# Changing a minibinder against a death-on-curing family toxin

The target is a type II toxin-antitoxin system death-on-curing family toxin from Thermoactinomycetaceae.

Target sequence: MGRDIRYLTVSEIVEIHMMIMRDYGEGEQAGVMFPDRLESASERPKAVFFEKELYPTIWDKAACLLQSIIQEHIFHNGNKRTGLACMEIFLMLNGYQFRMRNGDTEEFIVNIAMSSEYKGKEGVSNMSQVIQSFTIPISLNR

Starting binder: DDDDDDDDEESVDKFLELMADILYEQFEDENNGESKEELEEMLKEVYEEFIEEFKSEGGKGGSFSFSDILREFFRVAERHFFQ

All structures and outcomes here are computed predictions, not measurements.

## V12->F, M19->F and F66->W

The predicted interface after these changes is less stable than that of the starting design, which remains the reference. On the binder's first helix, F12 gains packing against target M19 and R22, while F19 keeps the methionine's contacts with target I89 and M92. On the third helix, W66 still touches target I20 and A85 but gives up M19, Y24 and I89. The larger ring may fit this mostly nonpolar patch poorly.

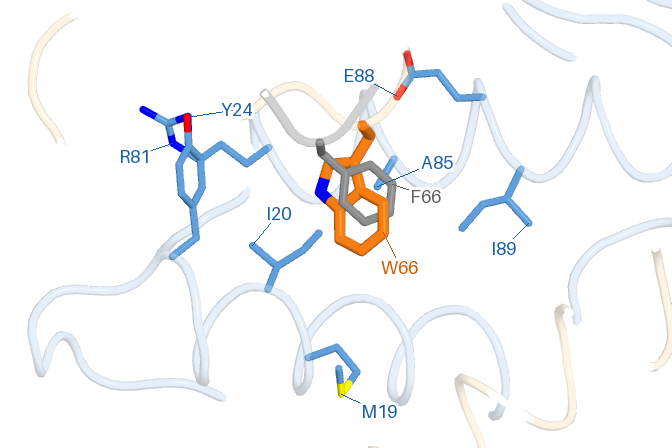
F66->W near target M19, I20, Y24, A85 and I89, with the old side chain gray, the new one orange and target residues blue. Dashes in these pictures mark polar contacts in a single prediction; only those that persist from model to model count as bonds in the text.

## F64->Y and S65->N

Computationally, this mutant binds better and becomes the reference. Both old residues, at the start of the third helix, only graze the target. Y64 now packs against target Y24, R81 and L84 and makes a backbone hydrogen bond to N102, while N65 hydrogen-bonds to target Y24. Asparagine's longer polar side chain may reach where serine cannot, though the changes share the credit.

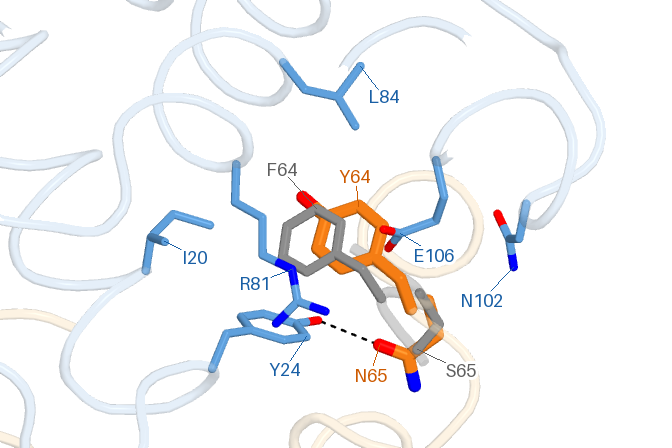
F64->Y and S65->N near target Y24, R81, L84 and N102.

## L70->M and R71->V

What these third-helix changes do, in the model, is sharply reduce binding. Binder L70 rests on target E88, I89 and M92, whereas methionine keeps only M92. V71 removes a like-charge encounter with target R99, but also the packing against it. The lost packing probably outweighs any electrostatic relief.

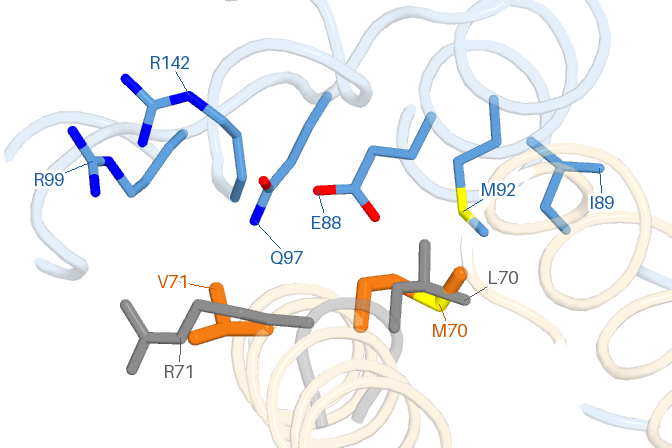
L70->M and R71->V near target E88, I89, M92 and R99.

## L23->Y, E30->Q and Y64->L

Consider this trio, which is predicted to worsen binding greatly. On the first helix, Y23 loosens leucine's contact with target M92, and position 30 has no lasting contact either way. L64 loses all of tyrosine's interactions, suggesting that a hydrophobic side chain alone is not enough there.

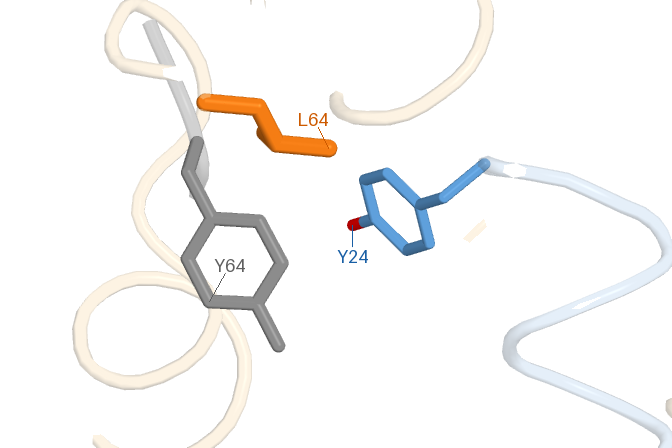
Y64->L near target Y24, with the old binder laid onto the new pose.

## I22->Y, I51->K and R75->S

The computed consequence is much weaker binding. Y22 keeps isoleucine's packing on target L93 and adds packing and a backbone-directed hydrogen bond at M92. On the second helix, K51 forms a salt bridge with target D23 but leaves Y24. Position 75 stays out of contact. Binder Q26 also loses its hydrogen bond to target M92, so the new polar bonds come at a price.

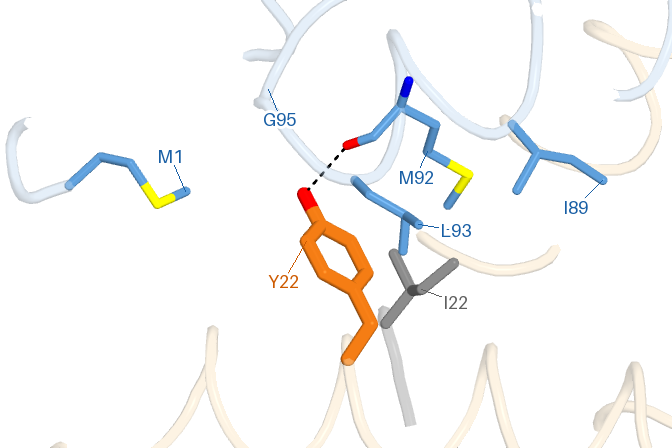
I22->Y near target I89, M92 and L93.

## F54->I and Y64->F

According to the prediction, this pair makes the binder far worse at holding the target. On the second helix, I54 loses the ring's contact with target Y24. F64, lacking the hydroxyl, keeps target L84 but trades Y24, R81 and N102 for E106 and I109. Binder N65 loses its hydrogen bond too, so the likely problem is a looser grip on target Y24.

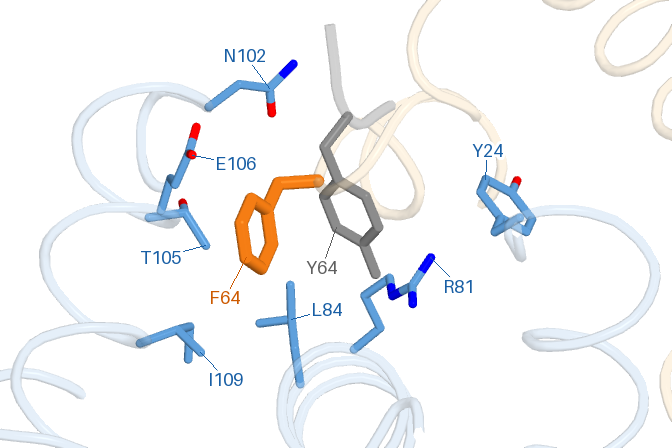
Y64->F near target Y24, R81, L84, E106 and I109.

## D7->E, N65->T and E78->Q

The modelled interface after these changes is less stable. Position 7 has no lasting contact before or after. The shorter, branched T65 touches target N102 instead of hydrogen-bonding to Y24. Neutral Q78, on the third helix, loses glutamate's hydrogen bond to the backbone of target R142. Either lost bond could matter.

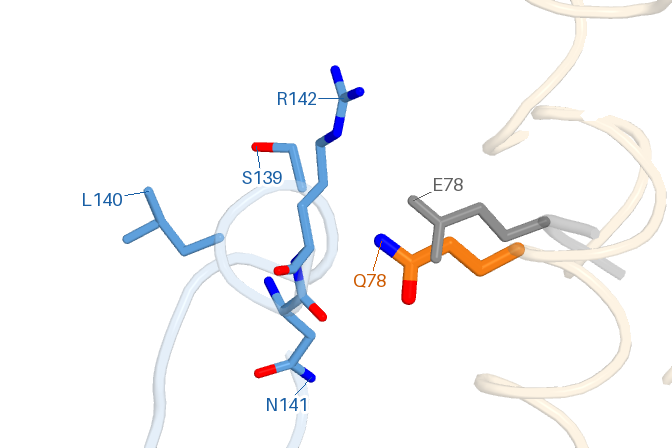
E78->Q near target L140, N141 and R142.

## L18->I, F54->L and F66->E

Computationally, this mutant binds far worse, with no reliable placement on the target. In the reference, binder L18 touches target E12, F54 touches Y24, and F66 covers M19, Y24, A85 and I89. Putting a charge on that last, largely nonpolar surface is a plausible cause, but there are no new contacts to check.

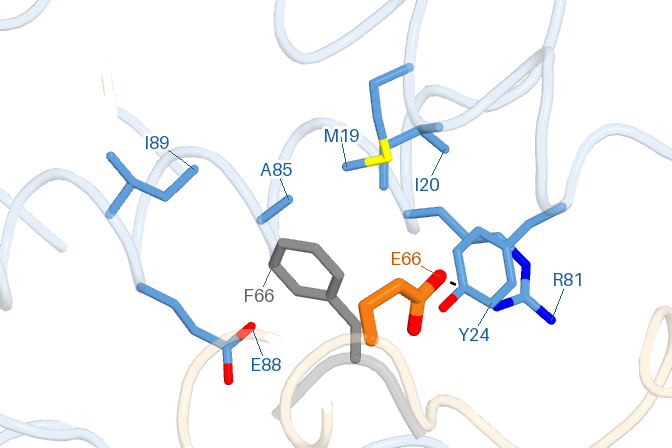
F66->E near target M19, Y24, A85 and I89.

## F54->V, R71->N and F74->Y

These changes are expected to reduce binding. Small V54 no longer reaches target Y24. N71 exchanges packing on target R99 for a hydrogen bond to Q97. On the third helix, Y74 hydrogen-bonds to the backbone of target I138 and still packs there, but leaves S139 and L140. The new bonds apparently do not repay the lost packing.

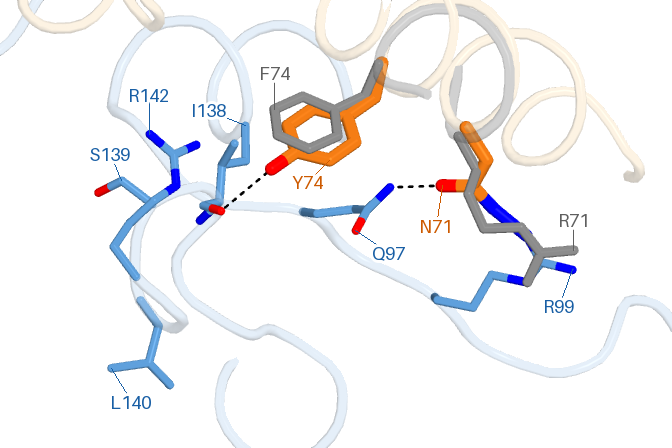
F74->Y and R71->N near target Q97, R99, I138 and L140.

## S11->L, L18->W and S63->I

This trio improves predicted binding and is carried into the new reference. On the first helix, L11 extends serine's contact with target M18 to M19. Where binder L18 touches only target E12, tryptophan spans L8, E12, I16 and I89. In the loop before the third helix, I63 reaches target K80 and I109, which serine does not. All three plausibly help by burying more nonpolar surface, including the carbon stems of charged side chains.

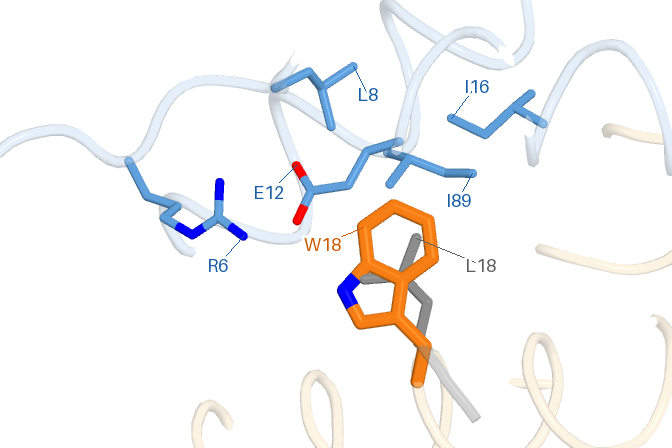
L18->W near target L8, E12, I16 and I89.

## K14->Y and G61->K

The predicted consequence is roughly preserved binding, and the reference stands. On the first helix, Y14 lies against target E15 as lysine does. In the loop, K61 replaces glycine's backbone hydrogen bond to target E26 with a salt bridge. Swapping one polar interaction for another may bring little net gain.

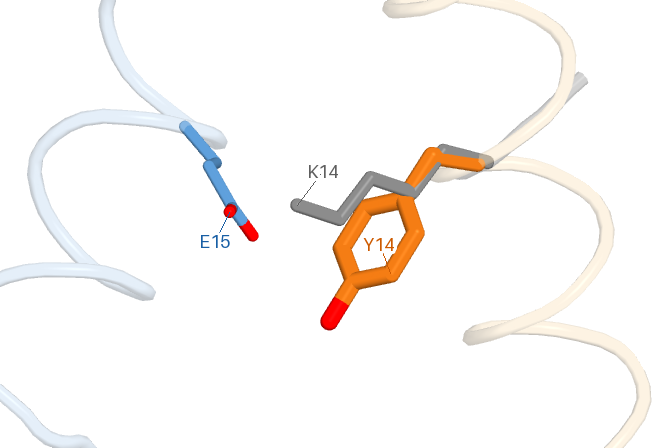
K14->Y beside target E15.

## V12->I and I69->Y

According to the prediction, this mutant holds the target far less well. I12 keeps valine's contacts with target M19 and R22, while Y69, on the third helix, nearly loses isoleucine's contact with Y24. Binder Y47 also loses a hydrogen bond to target R22. The added bulk may disturb the fit of the helices.

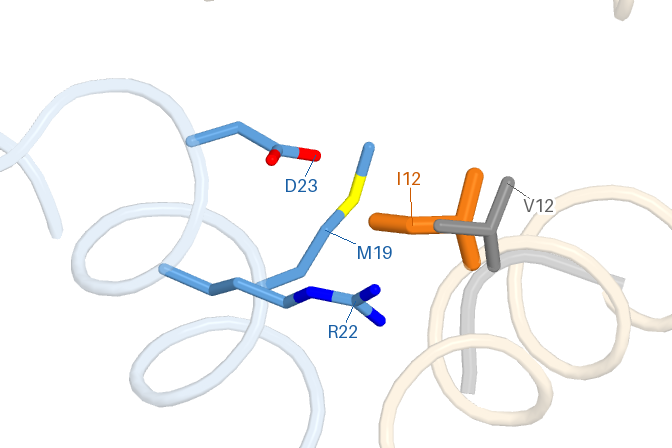
V12->I near target M19, R22 and D23.

## K14->M and E25->D

The predicted interface after these first-helix changes is far less stable, and the binder finds no dependable position. M14 removes a positive charge beside target E15, and D25 shortens a side chain that only brushes target R3. Since uncharged tyrosine is tolerated at 14, these contacts do not explain so large a drop.

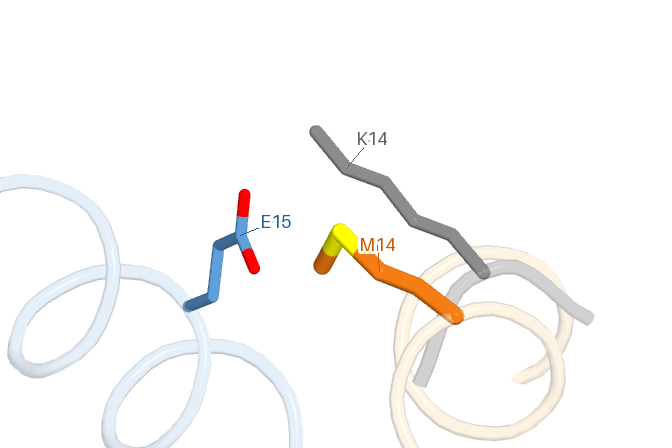
K14->M near target E15, with the mutant laid onto the earlier design's pose.

## L23->W, I51->H and N65->F

Computationally, this mutant binds much worse than the reference. W23 packs on target M92 and I138, where leucine now only skims M92, and F65 touches target Y24 as asparagine does. H51 keeps target D23 but loses Y24, just as K51 does. That repetition suggests position 51 suits a nonpolar side chain touching both.

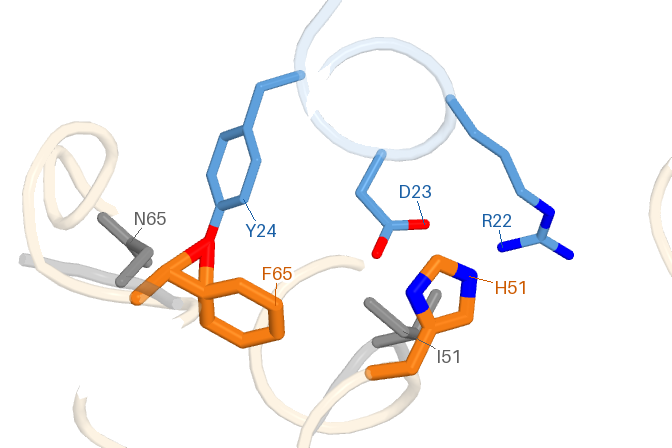
I51->H and N65->F near target R22, D23 and Y24.

## L11->Y, G62->R and F74->V

In the model, these changes leave binding about as it was, and none is kept. Y11 retains target M18 and M19 and adds packing and a hydrogen bond to the backbone of E15, but binder V12 loses its contacts. Loop position 62 remains marginal to target R81. V74 largely withdraws from target M92, Q97 and I138, hinting that the ring is dispensable.

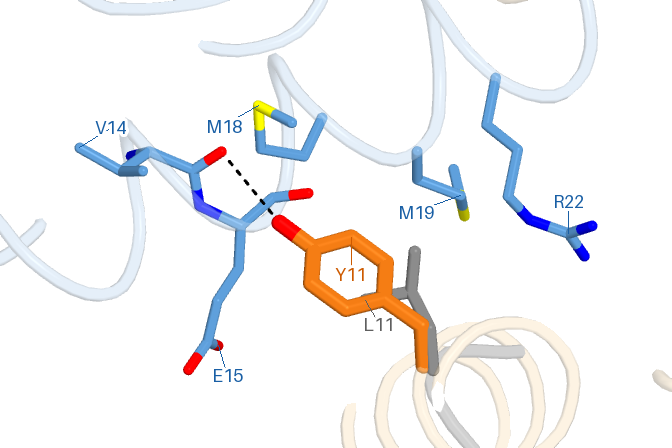
L11->Y near target E15, M18 and M19.

## F66->N, R71->H and F74->Y

Consider these third-helix changes, which greatly worsen predicted binding. Small, polar N66 abandons target I20, Y24 and A85. H71 exchanges arginine's hydrogen bond to target N102 for packing on Q97, I138 and N141, while Y74 keeps M92 and I138 and trades Q97 for L93 and G95. The whole binder sits differently, perhaps because it has lost F66 as an anchor.

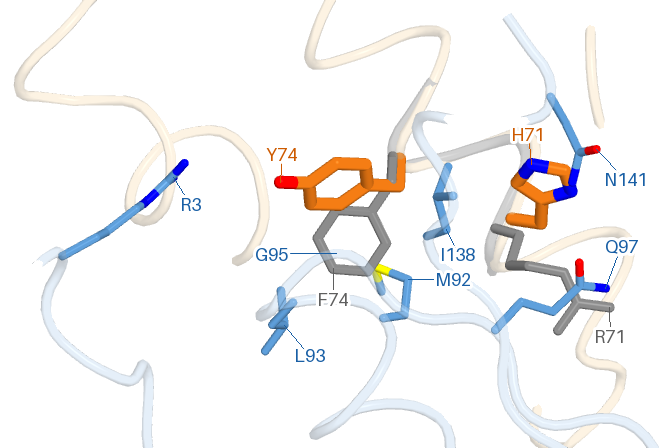
F74->Y and R71->H near target M92, L93, Q97 and I138, with the old binder laid onto the new pose.

## E9->D, K14->R and F74->V

The computed consequence is stronger binding, and this mutant becomes the reference. Position 9 makes no lasting contact either way. R14 turns lysine's packing against target E15 into a salt bridge, which suits arginine's broad charged head. V74 keeps only target Q97, and binder R71 regains packing on R99. The salt bridge is an attractive explanation, but nothing isolates it.

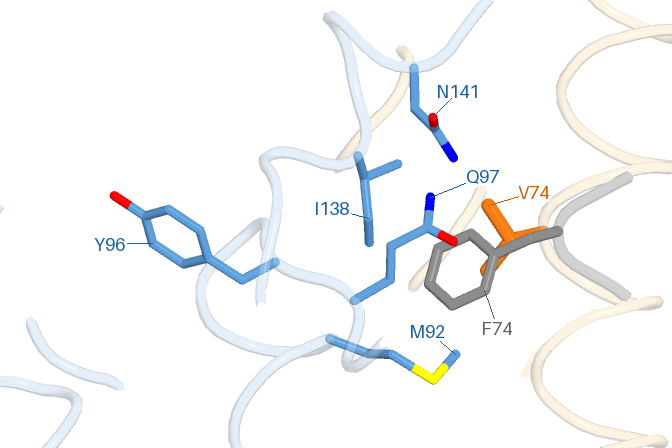
F74->V near target M92, Q97 and I138.

## G61->A, S67->H and D68->N

According to the prediction, this mutant holds the target about as well, so the reference is unchanged. A61 gains contact with target Y24 and E26. On the third helix, H67 keeps serine's hydrogen bond to target E88 and also reaches F98 and the M100 backbone, while N68 keeps aspartate's bond to N102. Binder F66 loses target M19 and I63 loses R81, possibly offsetting the gains.

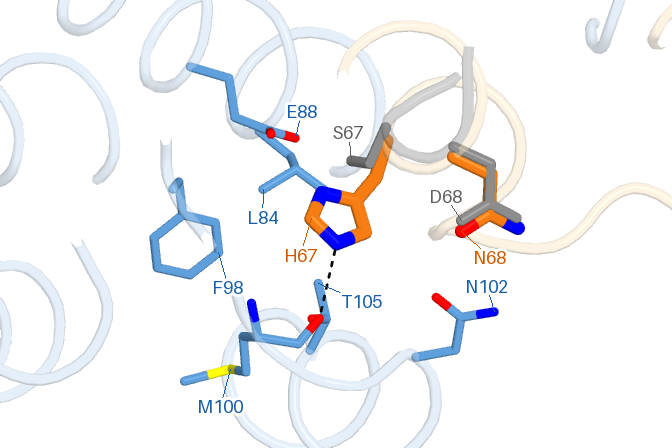
S67->H and D68->N near target E88, F98, M100 and N102.

## F15->R and Y64->K

The modelled interface after these changes is far less stable, with no trustworthy binding arrangement. In the reference, first-helix F15 packs on target M19 and I89, and Y64 rests on N102. Replacing both rings with flexible, charged chains probably sacrifices packing, especially on the nonpolar surface beneath F15.

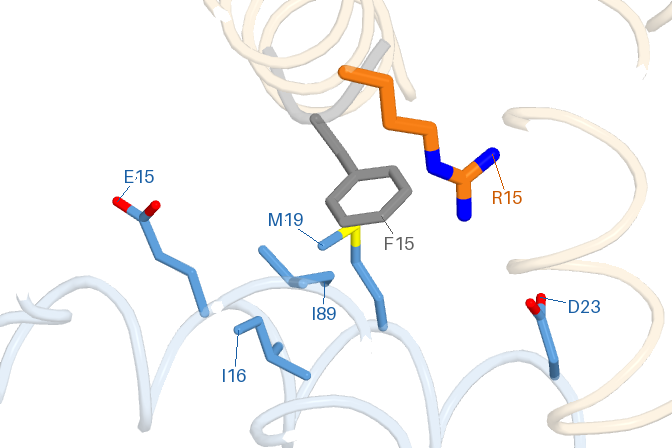
F15->R near target E15, I16, M19 and I89.

## The final design

The best design carries E9->D, S11->L, K14->R, L18->W, S63->I, F64->Y, S65->N and F74->V. It is predicted to bind far better than the start, through a confidently modelled interface.

Final binder: DDDDDDDDDELVDRFLEWMADILYEQFEDENNGESKEELEEMLKEVYEEFIEEFKSEGGKGGIYNFSDILREFVRVAERHFFQ

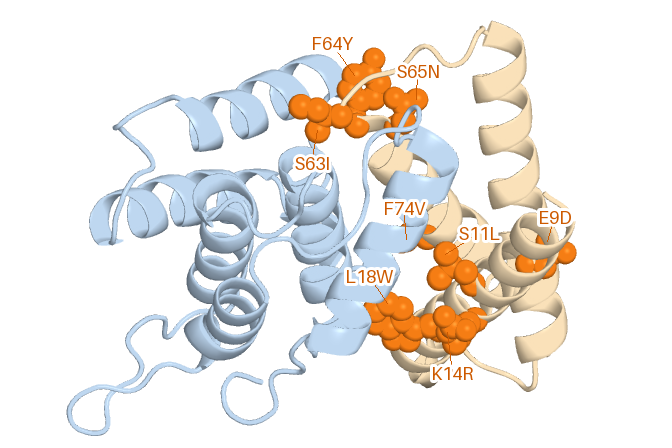
The final complex, with the target pale blue, the binder pale orange and the changed side chains as orange spheres.

## What this target wants from a binder

The predictions favor broad nonpolar coverage of the target's helices. Binder F15, W18, F66 and L70 cover a surface formed by target I16, M19, I20, A85, I89 and M92. Binder L11, I22 and I63 extend it to target M18, L93 and I109, respectively. Target Y24 is best served by binder I51, F54 and N65 together with F66. Tyrosine is favored at binder position 64, although its contacts shift between designs.

Around this core, the predictions favor matched polar partners: binder R14 with target E15, Y47 with R22 and D23, S67 with E88, and D68 with N102. Binder R71 is worth keeping despite the nearby target R99, while position 74 can be as small as valine.

They disfavor charged or small polar residues at binder positions 15 and 66, tryptophan at 66, aliphatic replacements for F54, polar replacements for I51, and extra bulk at 12, 23 or 69. Because the changes come in groups, these preferences are inferences. Throughout, an added hydrogen bond or salt bridge seldom makes up for lost packing.